Editing a nanobody against UPF0310 protein CBF30_03365

An arginine stands out from a strand of the target, where the starting nanobody meets it with aspartates and a phenylalanine ring. The target is UPF0310 protein CBF30_03365 from Enterococcaceae, and the surrounding site mixes charged residues with glutamines, a leucine and a tyrosine. All structures and binding outcomes here are computed, not measured in a lab.

Target sequence: MNATRYWIGVASYDHVSTGVKQQFCQVCHGKSTPLNRMNTGDWLIYYSPKYHFKDSEPYQHFTALGQILDAAAYQVEMAPHFLPFRRDVRYRKNITPLALSFVQQHPLWSEYQSRLRFGHFEIPHELFALIGKELTKYK

Starting nanobody: QVQLQESGGGLVQPGGSLRLSCAASGTISLENRAGWYRQAPGKERELVASIFKDDDTDYAESVEGRFTISRDNVKNTLYLQMNSLKPEDTAMYYCRDFSTNSWGQGTQVTVSS

Residues are numbered sequentially along each chain, not by an antibody scheme. Each round edits the incumbent, the best design so far, and only an improvement is carried forward.

Q: Quick check on F52L: is the prediction a gain, a loss or a wash?

A: A loss. The binder's Phe52, in CDR2, lies against that arginine, target Arg90. Leucine keeps the hydrophobic character but gives up the flat ring, which may fit better here, and the variant cannot be placed reliably on the target.

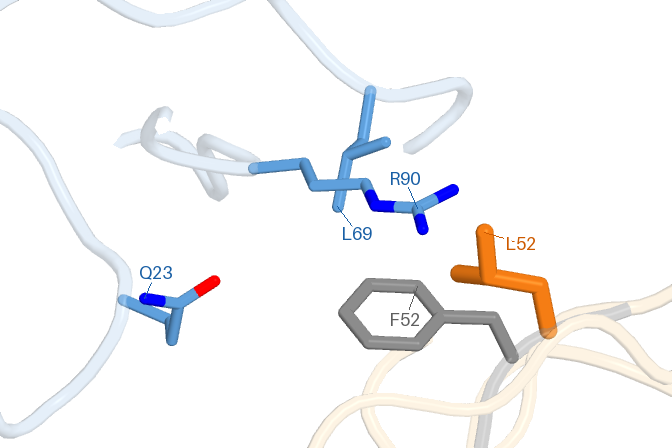
F52L, with the old side chain in gray, the new one in orange, and target Gln23, Leu69 and Arg90 in blue. Throughout, dashed lines are the polar contacts of just the one model drawn; the description keeps to bonds found in a majority of the models.

Q: Up, down or flat: how does F52Y affect predicted binding?

A: Down. Tyrosine keeps the ring that meets target Arg90 and adds a hydroxyl, yet the binding mode becomes uncertain. Being aromatic is apparently not enough.

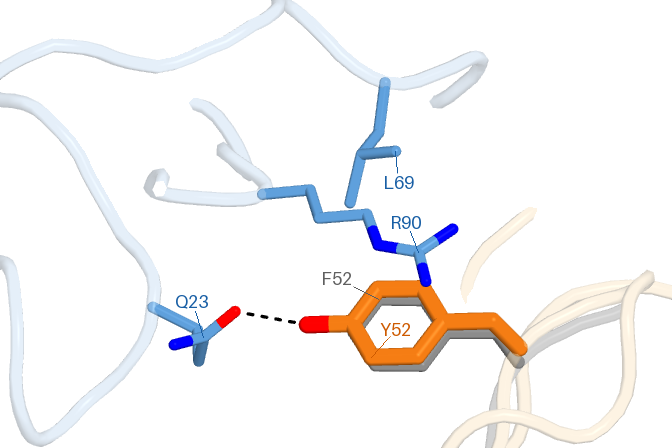
F52Y beside target Gln23, Leu69 and Arg90.

Q: If we make S50Y, do we lose predicted affinity?

A: Yes, it falls sharply. Ser50 in the binder's CDR2 only grazes target Gln23. With tyrosine there is no convincing complex, perhaps because the space is too tight for a ring.

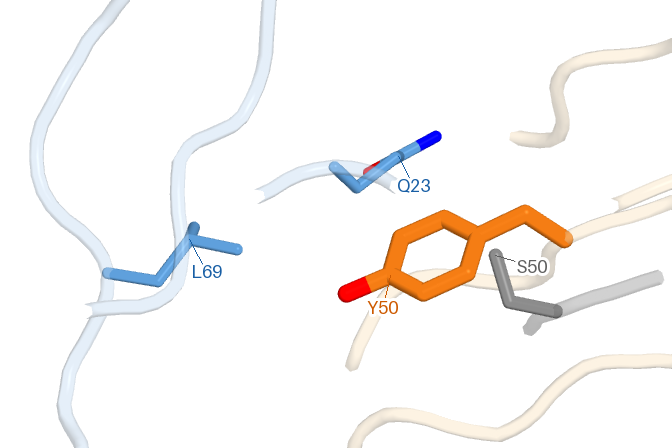
S50Y with target Gln23 and Leu69.

Q: How does T57I compare with the incumbent in modelled affinity?

A: It matches closely, so threonine stays. Either side chain at this CDR2 position merely brushes target Lys93, which may be why losing the hydroxyl matters little.

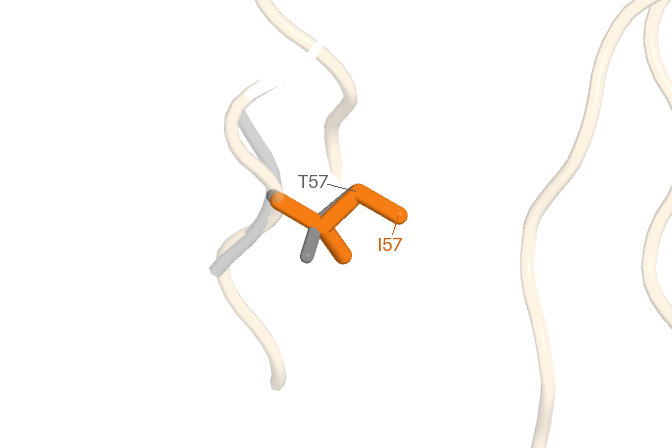
T57I, with no target residue near enough to draw.

Q: Is N101F a predicted improvement?

A: No, it's a step backward. The binder's Asn101, in CDR3, rests against target Tyr74. Phenylalanine could in principle stack with that ring, but no dependable pose emerges.

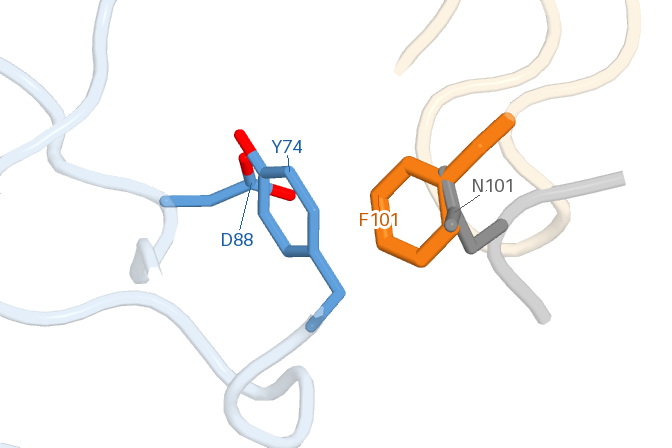
N101F with target Tyr74 and Asp88.

Q: What is the computed outcome of D54L?

A: Impaired binding. Asp54 in the binder's CDR2 forms a salt bridge with target Arg90. Leucine has no charge to offer, a likely reason why the nanobody's placement becomes unclear.

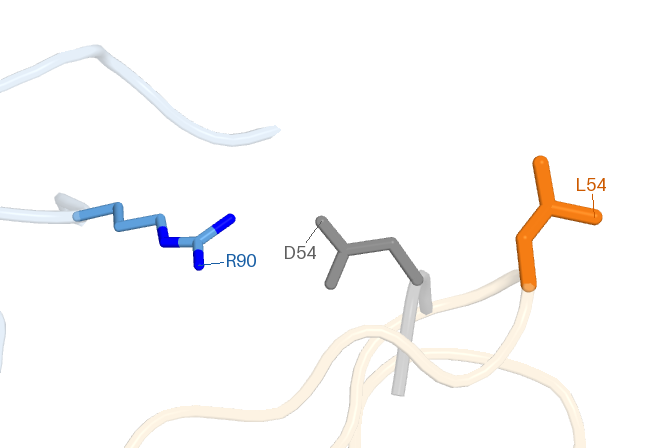
D54L beside target Arg90.

Q: Is D56E a predicted gain, loss or wash?

A: A wash, and aspartate stays. Glutamate preserves this CDR2 position's salt bridge to target Arg90, so the pairing seems to tolerate a longer side chain.

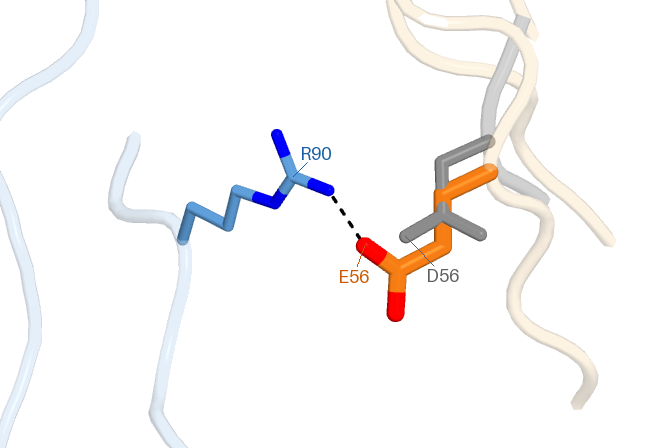
D56E beside target Arg90.

Q: Does R96Q send expected binding up, down or nowhere?

A: Down. The binder's Arg96, in CDR3, makes a salt bridge with Asp88 on a target strand. Glutamine can hydrogen bond but is neutral, and the variant has no reliable pose, which suggests that the charge matters.

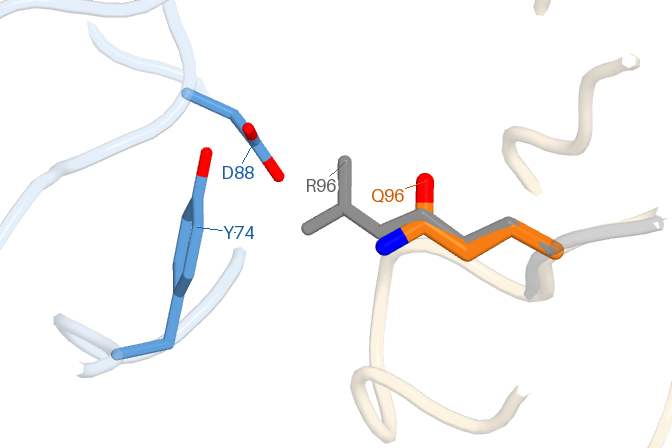
R96Q laid onto the earlier design's pose, with target Tyr74 and Asp88.

Q: Does N101W cost us predicted affinity?

A: Yes, affinity falls. Tryptophan replaces the asparagine that meets target Tyr74 and, like phenylalanine, leaves the complex in doubt. Large rings seem to suit this spot poorly.

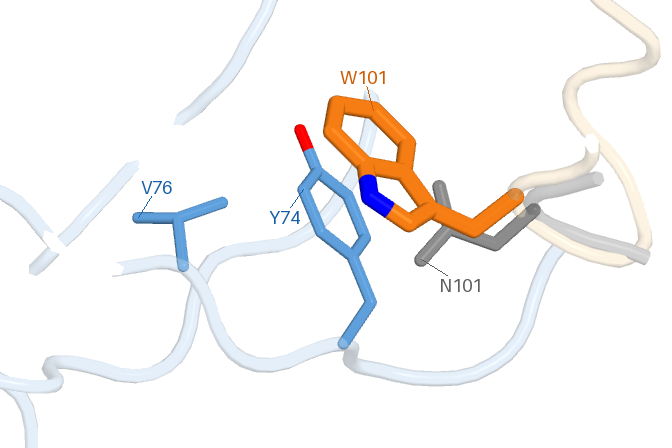
N101W with target Tyr74 and Val76.

Q: How does S50K measure up to the incumbent in computed affinity?

A: It falls short. Serine's light touch on target Gln23 gives way to an uncertain binding mode. Lysine and tyrosine differ chemically but are both much larger than serine, so crowding is a plausible shared cause.

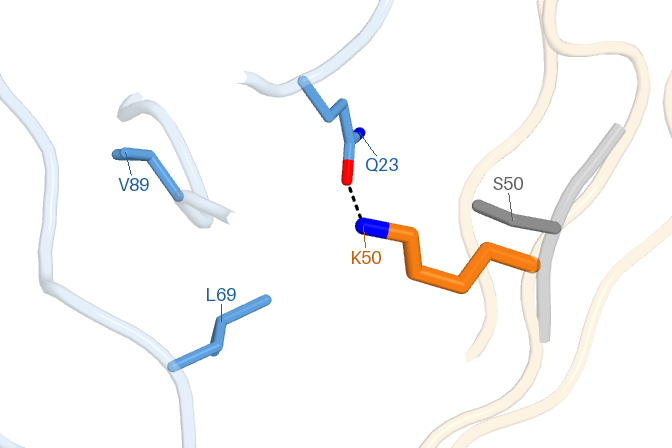
S50K with target Gln23, Leu69 and Val89.

Q: Is F52T expected to improve on the incumbent?

A: No, it's on par, and Phe52 stays. Threonine hardly reaches target Arg90, and the nanobody shifts. Its framework Leu47 loses both packing and a backbone hydrogen bond with target Gln22, while its Tyr37 settles against that glutamine and hydrogen bonds to its backbone. The binder's Arg33 stops resting on target Gln23 and approaches the like charge of Arg90. The gains and losses may roughly cancel.

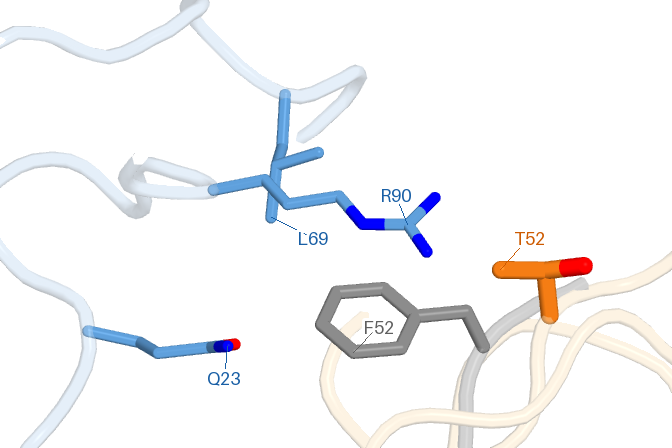
F52T with target Gln23, Leu69 and Arg90.

Q: How would you characterise the predicted outcome of F98K?

A: Greatly improved binding, making this the new incumbent. Phe98 in the binder's CDR3 holds a nonpolar ring against target Asp88. Lysine instead hydrogen bonds to target Gln23 and brings positive charge to an acidic neighbourhood. Meanwhile the binder's Arg33 trades its packing against Gln23 for salt bridges with target Asp70 and Asp88. Better charge matching probably contributes to the gain.

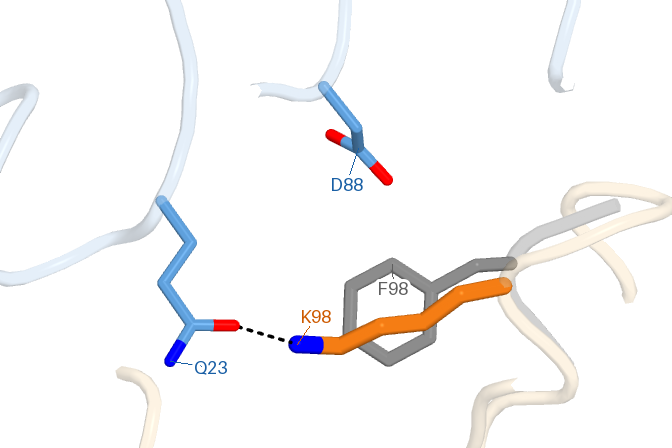
F98K with target Gln23 and Asp88.

Q: Quick check on F52I: predicted gain, loss or wash?

A: A large loss. Isoleucine removes the ring lying against target Arg90, and no trustworthy pose remains. Since threonine is tolerated in the earlier background, neither branching nor the missing ring fully explains this result.

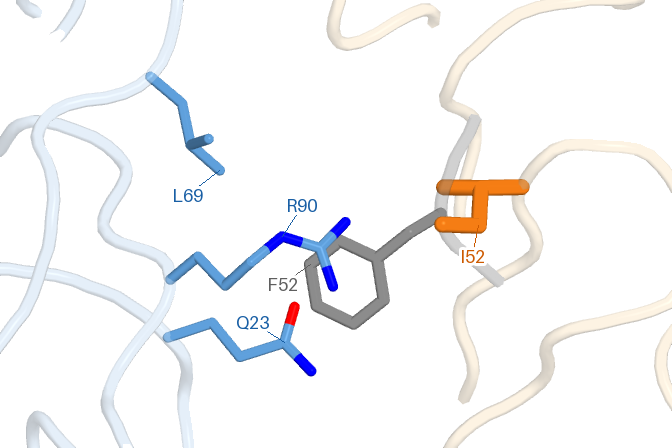
F52I with target Gln23, Leu69 and Arg90.

Q: Up, down or flat: what does K98E do to modelled binding?

A: Far down. Lysine's hydrogen bond to target Gln23 is gone, and glutamate puts a negative charge near target Asp88. The binder's Arg33 also loses its salt bridge to target Asp70 and returns to Gln23. Repulsion is the likely culprit, consistent with lysine's advantage here.

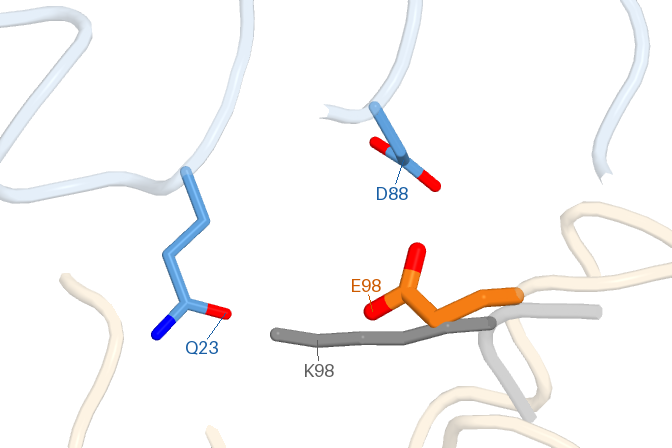
K98E with target Gln23 and Asp88.

Q: If we make R33I, do we lose predicted affinity?

A: No, we gain it, and Ile33 joins Lys98 in the incumbent. This CDR1 position gives up its salt bridges to target Asp70 and Asp88. Isoleucine nestles against target Leu69 and Asp70, and the binder's Phe52 now reaches Leu69 too. Salt bridges carry a cost in shedding water, and a shorter, neutral side chain may simply fit better.

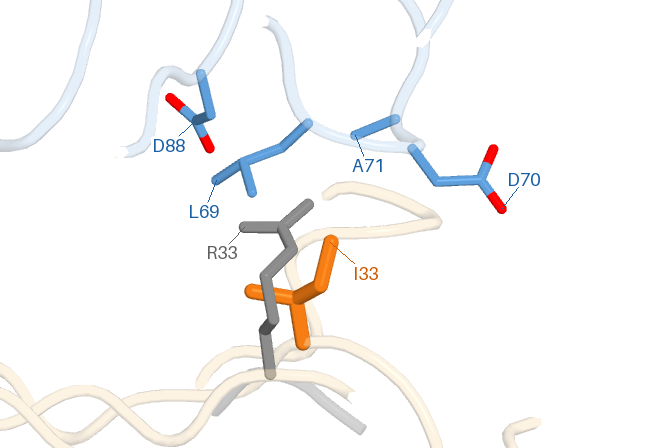
R33I with target Leu69, Asp70, Ala71 and Asp88.

Q: How does R96L compare with the incumbent in expected affinity?

A: It falls far short. Leucine cannot reproduce arginine's salt bridge to target Asp88, and the nanobody has no clear placement. Both polar and hydrophobic neutral replacements fare worse, strengthening the case for positive charge here.

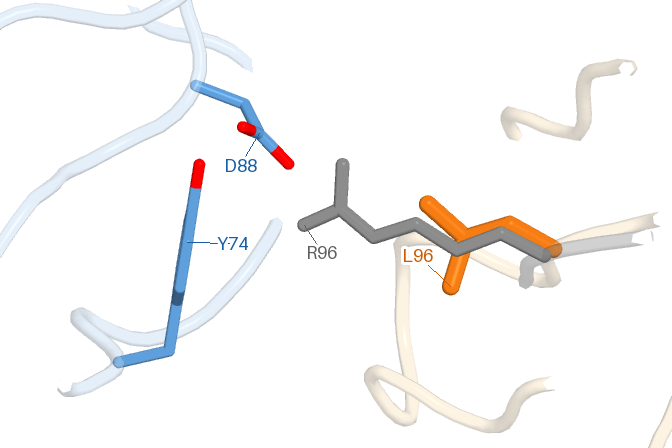
R96L with target Tyr74 and Asp88.

Q: Is I33N a predicted improvement over the incumbent?

A: Yes, and it is kept. Asparagine stays against target Leu69 but drops isoleucine's contact with target Asp70. The contacts alone do not explain the gain, though a small polar group may be more comfortable near that acid.

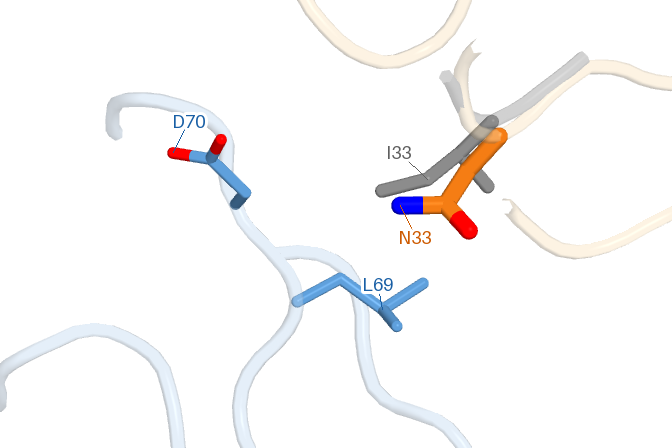
I33N with target Leu69 and Asp70.

The best design overall is R33N/F98K, which has a confidently modelled interface and is predicted to bind far better than the start.

Final nanobody: QVQLQESGGGLVQPGGSLRLSCAASGTISLENNAGWYRQAPGKERELVASIFKDDDTDYAESVEGRFTISRDNVKNTLYLQMNSLKPEDTAMYYCRDKSTNSWGQGTQVTVSS

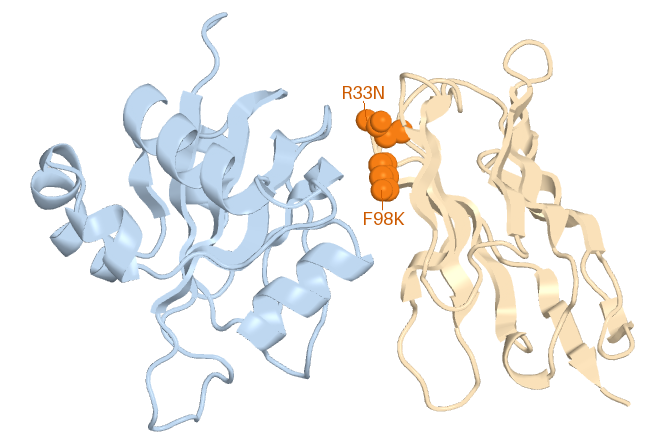
The whole final complex, with the target in pale blue, the binder in pale orange and the R33N/F98K side chains as orange spheres.

So what does this target want? The predictions favor matching its charges locally. In the binder's CDR2, that means acids at positions 54 and 56 facing target Arg90, with either aspartate or glutamate at 56. In CDR3, it means Arg96 paired with target Asp88, and Lys98 lying against the same acid while hydrogen bonding to target Gln23.

Around these, the predictions favor a compact, neutral residue at binder position 33 against target Leu69, with asparagine the best of those tried. They also favor keeping a small Ser50, which ends up hydrogen bonded to target Gln23, along with Phe52 against target Leu69 and Arg90, and Asn101 beside target Tyr74. The binder's Leu47 meets target Gln22 and Gln23, and its Asp58 engages Gln23 and Lys93, though no edit tests either position.

On the binder, the predictions argue against large side chains at 50, aromatic rings at 101, leucine, isoleucine or tyrosine at 52, removing the charge at 54 or 96, and placing an acid at 98.